User: The target is 3-dehydroquinate dehydratase from Pannonibacter.

Target sequence: MDFPLAYILAEEAGSVDPVLLEASVRLKAAGVRLAGTVALPSAAEAGHPCETDLLVLPDGPQICISQQLGRHSRGCRLDPAALEEAVMQVQLSCTEGPAGAFLLNKFGRQEGEGRGFRDLIAEHLAAGRPVVTGINGLNLPAFDAFAEGLATRLPCEVEAVVEWVLAVAGETQLSPAVPEPA

Starting binder sequence: SVLEKKIQQSAEVDPALHEIIMRYLEGLSDDEQIDKDIEMLDELEEKYKDNPTGQKLIKKQRDGFSY

Predicted structure:
């Protein structure tokens, strides 16, 4: 059994987001109970220069985790309190039953520094659940340290994510703890 | 190696971009410094609007600050 953590390296900013969003739709349709977050399509073209809106899987809420720097800037900064709100909402979504897979739009600076989704990812991995995350290349060293070199790199393709998740989730559910009836 | 190439490219584009990336990687910035670095990215984006490598690096760094 390979370690149940996979990542997708974002060759360009935001390139992983639509792949994980579509993979979440397909996995949900396949009956997988999802936890985590995916990034929603940006409204940047509509005058929002760098909004990052997360959908808490499977069905919400939607949380904006960025804050605009000011009227003069085209940039936004992560709102750490909003990220922690998203973490809390993901935890709440799991109180009614275990997830079958965890998708994370990005393992970022907060996770590298021991905050954000880091502890939830570790919890799901310890339970043997598949976890897939996007990675900005700037955060890859911190991610590699967290994963201890055991993570699998996936191509940035919806089919690769869906197939990997289903394979790992299927292995978790195939190990009976009770003797099979004769 | 991919990160090492991007760090080298950032220095070739502009030393200010390189410094922003290095501060980010080292985790040495408080909120005030992060705000200054984002504002500098605004200036660098305009200065290097015809530099595809610079634009790609600037966008990647913006993504790091926004999440």
């Amino acid at each position: 059994m390979d370690f149940p953590l996979a990542y997708i390296l974002a060759e360009e900013a935001g390139s992983v987001d639509p792949v994980l969003l579509e993979a979440s739709v397909r996995l949900k349709a396949a009956g997988v109970r999802l936890a985590g977050t995916v990034a929603l399509p940006s409204a940047a073209e509509a005058g929002h220069p760098c909004e990052t809106d997360l959908l808490v899987l499977p069905d919400g809420p939607q949380i904006c985790i960025s804050q605009q720097l000011g009227r003069h800037s085209r940039g936004c900064r992560l709102d750490p309190a909003a990220l922690e709100e998203a973490v809390m909402q993901v935890q709440l979504s799991c109180t009614e039953g275990p997830a079958g897979a965890f998708l994370l739009n990005k393992f970022g600076r907060q996770e590298g520094e021991g905050r954000g989704f880091r502890d939830l990812i570790a919890e799901h991995l310890a339970a043997g659940r598949p976890v897939v995350t996007g990675i900005n290349g700037l955060n890859l060293p911190a991610f590699d340290a967290f994963a201890e070199g055991l993570a699998t790199r996936l191509p940035c393709e919806v089919e690769a994510v869906v197939e990997w998740v289903l394979a790992v989730a299927g292995e978790t559910q195939l190990s009976p703890a009770v003797p099979e009836p004769a | 190696s991919v990160l090492e190439k991007k760090i080298q490219q950032s220095a070739e584009v502009d030393p200010a971009l390189h410094e922003i990336i290095m501060r980010y990687l080292e985790g040495l910035s408080d909120d005030e410094q992060i705000d200054k670095d984002i504002e500098m990215l605004d200036e660098l984006e305009e200065k290097y609007k015809d530099n595809p490598t610079g634009q790609k690096l600037i966008k990647k760094q913006r993504d790091g600050f926004s999440y």

Expert: All structures and binding effects discussed here are predicted by computation rather than measured in a laboratory.

User: Does changing L to G at binder position 25 impair binding?

Expert: No, predicted binding is left about the same. L25, in the second helix, rests against the target's L138, whereas glycine has no side chain and makes no lasting contact. That packing seems dispensable here. The starting design remains the reference, the best so far, on which each round builds.

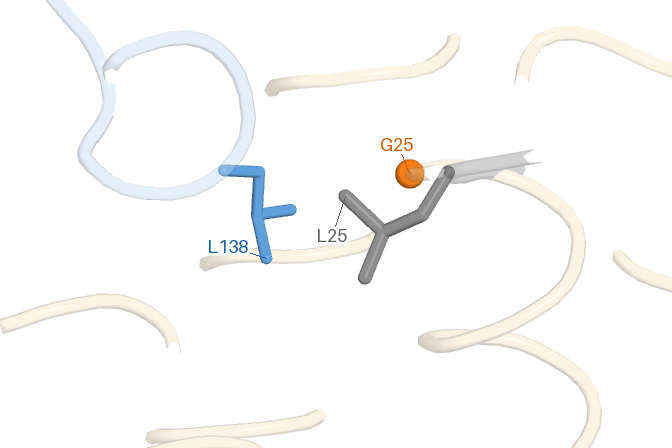
L to G at position 25 beside target L138, with the old side chain gray, the new residue orange and the target blue. Only one of the repeated predictions is pictured each time, with dashes for its possible hydrogen bonds; only those that persist from model to model count as bonds in the text.

User: Does K to L at position 60 compromise recognition of the target?

Expert: No, predicted recognition improves greatly. This fourth-helix position gives up a hydrogen bond to the target's A10 backbone, but keeps its backbone hydrogen bond to N136 and its packing against N136 and L138. Binder Y67 also gains contact with target N105. An uncharged, hydrophobic side chain probably suits the surface around L138 better than lysine. This becomes the reference.

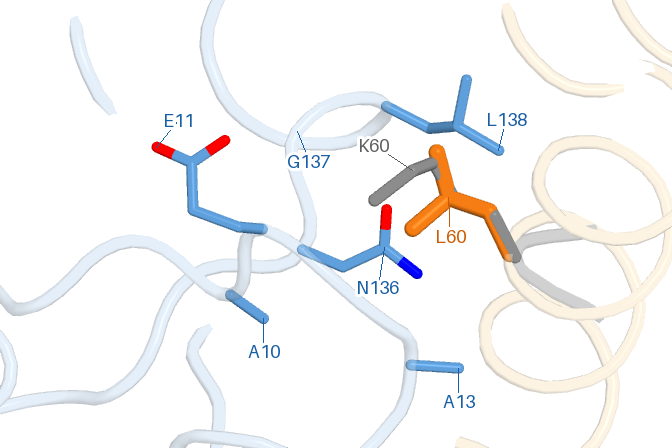
K to L at position 60, with target A10, N136 and L138.

User: Does I to M at position 38 disrupt association with the target?

Expert: Yes, modelled association is weakened. I38, in the third helix, lies against target L69, G75 and R77, while methionine meets S73, G75 and C76. Binder I34 and D35 also lose their packing against target R77 and L69, respectively. Branched isoleucine may seat this helix better than flexible methionine, and the reference keeps it.

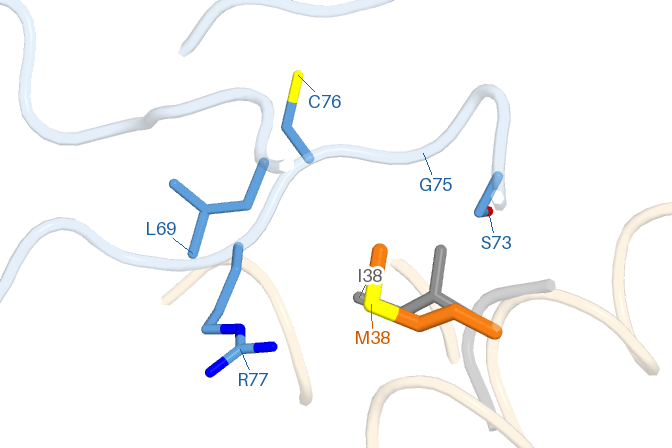
I to M at position 38, with target L69, S73, G75, C76 and R77.

User: Does E to N at position 45 impair binding?

Expert: Yes, binding is predicted to be impaired. E45, in the third helix, forms a salt bridge with R74 in a target loop. Asparagine finds no steady partner, plausibly because it is too short to reach. E45 stays.

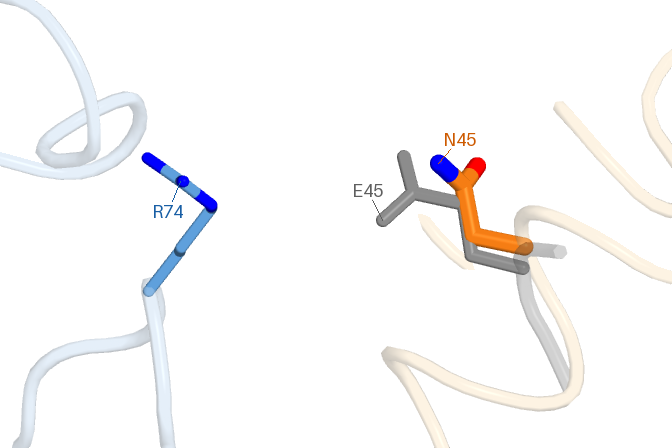
E to N at position 45, with target R74.

User: Do E to F at position 46 and D to R at position 63 together compromise recognition?

Expert: Yes, computed recognition is compromised. Position 46, in the third helix, has no stable target contact either way. In the fourth helix, D63 makes a salt bridge with target K106 and a hydrogen bond to N136; arginine loses both and pairs with target D17. A positive charge beside K106 may be unfavorable, though this round cannot separate the changes. Neither is kept.

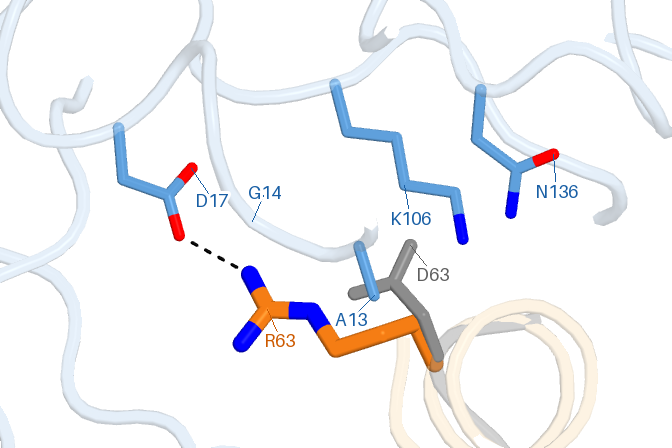
D to R at position 63, with target D17, K106 and N136.

User: Do D to N at position 63 and G to L at position 64 disrupt association?

Expert: Yes, association is expected to suffer. N63 hydrogen-bonds to target K106 and N136 but cannot form the salt bridge. L64 presses against target N136, L138 and N139, where glycine hardly engages, while binder Y24 loses its packing with L138 and its hydrogen bond to N139. Lost charge, crowding or both could be responsible. The reference stands.

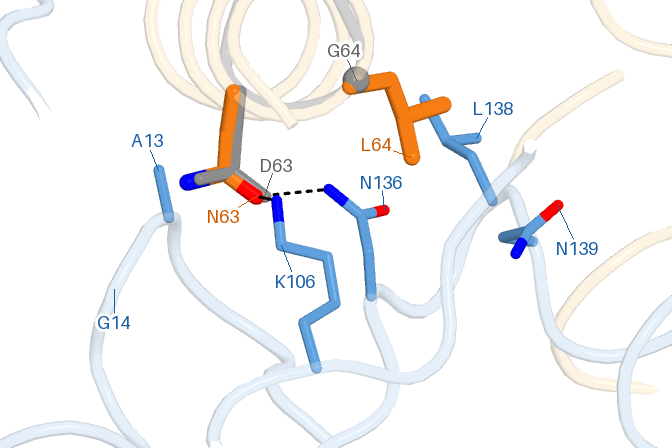
D to N at position 63 and G to L at position 64, with target K106, N136, L138 and N139.

User: Does E to Q at position 45 impair binding?

Expert: No, predicted binding is essentially intact. The salt bridge goes, and glutamine only grazes target R74. Since the shorter asparagine fares worse, length may matter more here than charge. The reference retains E45.

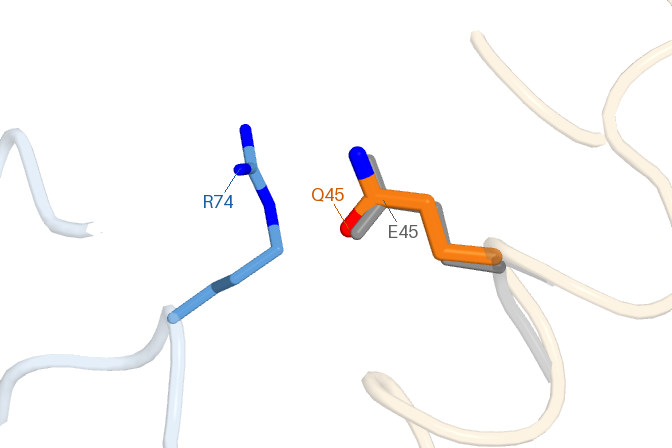
E to Q at position 45, with target R74.

User: Do K to H at position 56 and F to V at position 65 compromise recognition?

Expert: Yes, modelled recognition is compromised. Both sit in the fourth helix. H56 gains packing and a hydrogen bond with target E12, which lysine only brushes. V65 loses phenylalanine's backbone hydrogen bond with target L78, and binder Y67 loses contact with target N105. Valine, a poor helix former, may shift the backbone, but its effect is not isolated. Both changes are dropped.

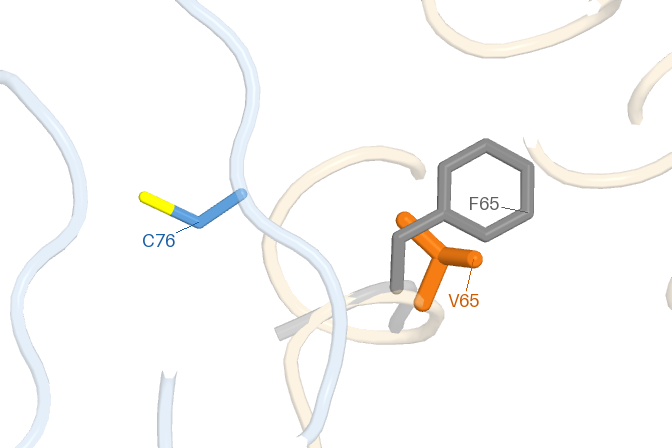
F to V at position 65, with target C76.

User: Does L to V at position 3 disrupt association?

Expert: No, association is predicted to be promoted. In the first helix, L3 touches target L138 and P141. Valine keeps only P141, while binder V2 gains contact with target L9. The smaller side chain may let this end of the helix settle more comfortably. V3 enters the reference.

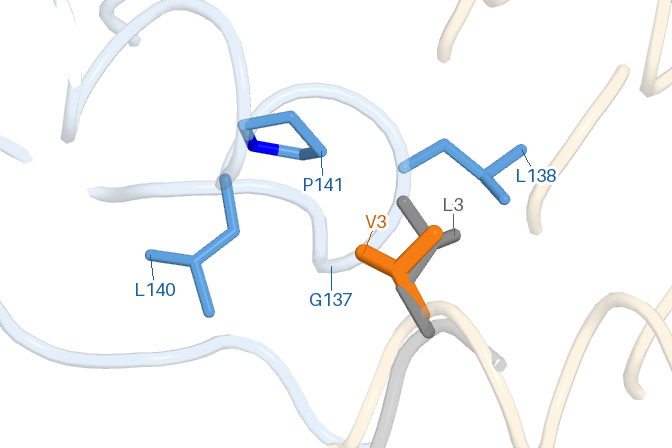
L to V at position 3, with target L138 and P141.

User: Does G to A at position 64 impair binding?

Expert: No, it improves predicted binding. Glycine skims target K106 and N136, and alanine adds only a faint touch on L138, so contacts explain little. Alanine may steady the fourth helix without the bulk of leucine. A64 is carried forward.

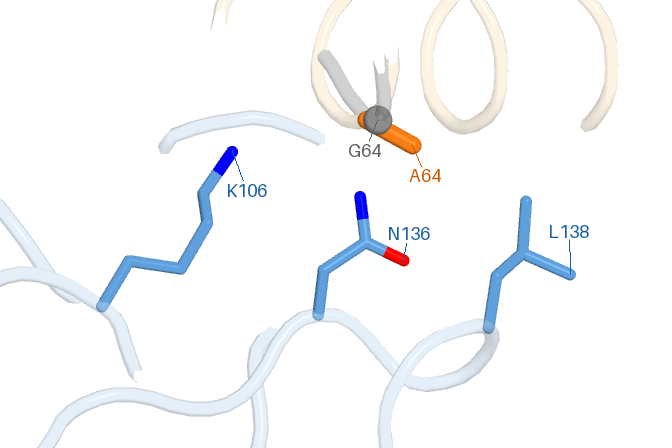
G to A at position 64, with target K106, N136 and L138.

User: Do D to L at position 35 and L to A at position 60 compromise recognition?

Expert: Yes, computed recognition is severely compromised. Position 35, in the third helix, still touches target L69 but loses its salt bridge with R77. A60 keeps the backbone hydrogen bond to target N136 but lacks leucine's packing against A13, N136 and L138. Either loss could account for the drop, and the reference keeps D35 and L60.

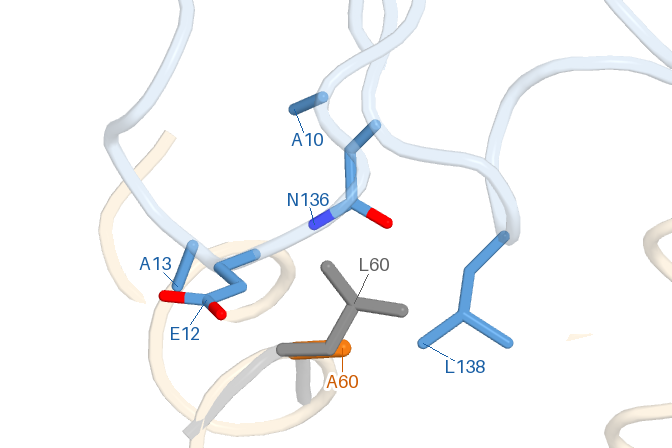
L to A at position 60, with target A13, N136 and L138.

User: Do S to I at position 66 and Y to N at position 67 disrupt association?

Expert: No, modelled association is promoted. At the end of the fourth helix, serine contacts only target C76, whereas isoleucine spreads across target T52, I65, S66, C76 and R77. The terminal N67 gives up tyrosine's contacts with target L78, L83 and E111, but stays against I65 and K106 and hydrogen-bonds to N105. Isoleucine's broader packing may outweigh those losses, though the credit belongs to the pair. Both join the reference.

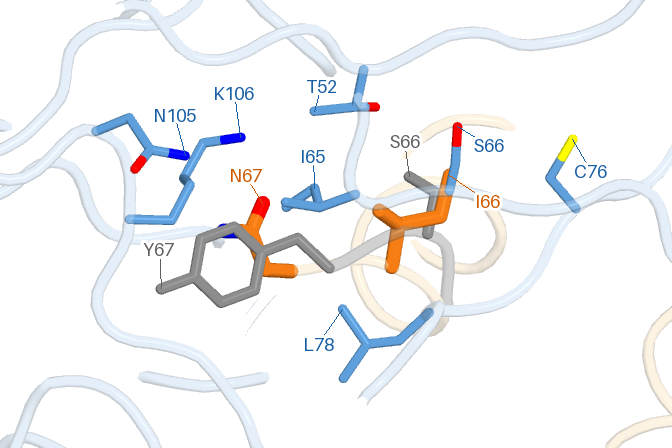
S to I at position 66 and Y to N at position 67, with target T52, I65, C76, N105 and K106.

User: Do K to I at position 6 and E to I at position 39 impair binding?

Expert: No, they improve predicted binding. In the first helix, position 6 moves its contact from target L138 to G137. In the third, I39 rests on target L69, which glutamate scarcely reaches. Binder L25 gains contact with target P141, while binder F65 loses its backbone bond to target L78. Hydrophobic side chains may suit these spots better than charged ones, but neither change is tested alone. Both are kept.

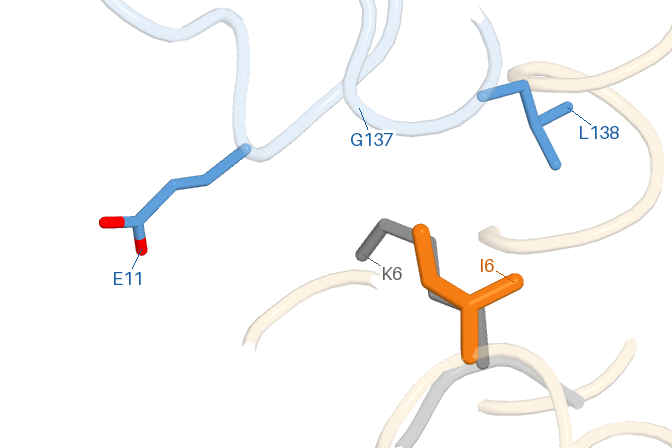
K to I at position 6, with target G137 and L138.

User: Do K to H at position 59 and R to M at position 62 compromise recognition?

Expert: No, computed recognition is largely unaffected. In the fourth helix, either residue at 59 only brushes target A13. M62 removes a positive charge near target R74 but makes no lasting contact. Binder F65 regains its backbone bond to target L78, and binder D42 gains a hydrogen bond to the target's G75 backbone. The contacts do not explain why these apparent gains bring no benefit. The reference is unchanged.

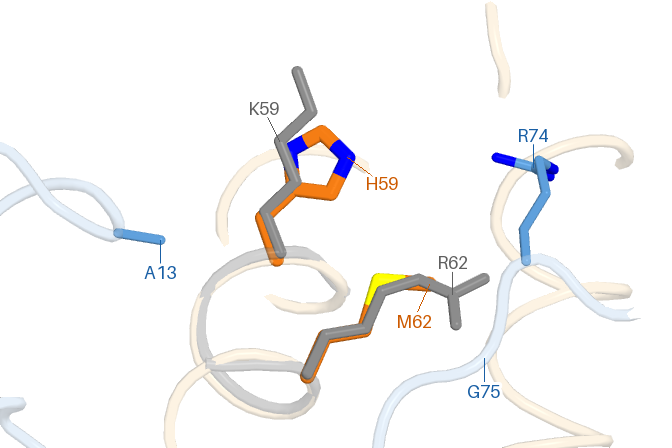
K to H at position 59 and R to M at position 62, with target A13, R74 and G75.

User: Does K to M at position 59 disrupt association?

Expert: No, association is expected to stay about the same. Methionine, like lysine, just grazes target A13, suggesting a tolerant position at the interface's edge. Binder D63 and N67 lose packing against target A13 and K106, respectively, at no evident cost. K59 stays.

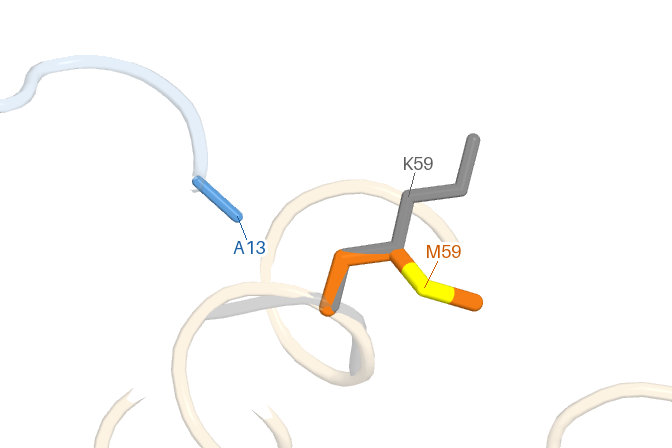
K to M at position 59, with target A13.

User: Which design is best overall, and what does this target want from a binder?

Expert: The current reference is best, with predicted binding far better than the start. It carries the new residues V3, I6, I39, L60, A64, I66 and N67.

Final sequence: SVVEKIIQQSAEVDPALHEIIMRYLEGLSDDEQIDKDIIMLDELEEKYKDNPTGQKLIKLQRDAFIN

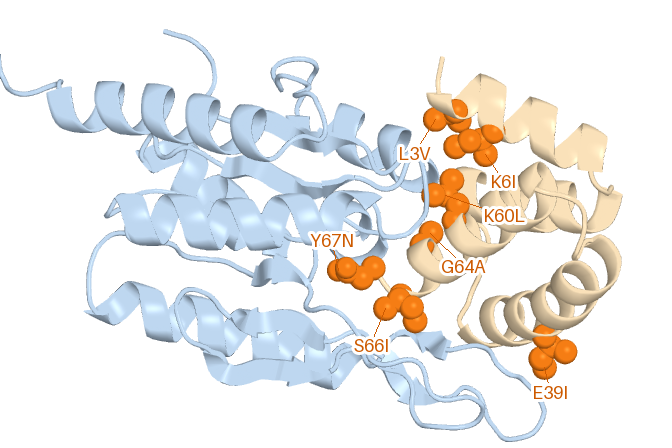
The final complex, with the target pale blue, the binder pale orange and side chains that differ from the start as orange spheres.

The predictions favor hydrophobic side chains of fitting size against the target's stretch from N136 to P141. Binder L60 has the strongest support, followed by compact V3 and A64, with Y24 and I6 also in contact. Along the target's stretch from I65 to R77, they favor branched hydrophobic residues: binder I38, plus I39 and I66, each tested only alongside another change.

Polar partners surround this packing. Binder D35 pairs with target R77, binder D63 with target K106, and binder N67 with target N105. Binder position 45 appears to need the reach of glutamate or glutamine toward target R74, while position 59 is tolerant.

The predictions argue against methionine at 38, asparagine at 45 and lysine at 60. Less certainly, because these come from paired changes, they also disfavor removing the negative charge at 35 or 63, shrinking 60 to alanine, enlarging 64 to leucine and placing valine at 65.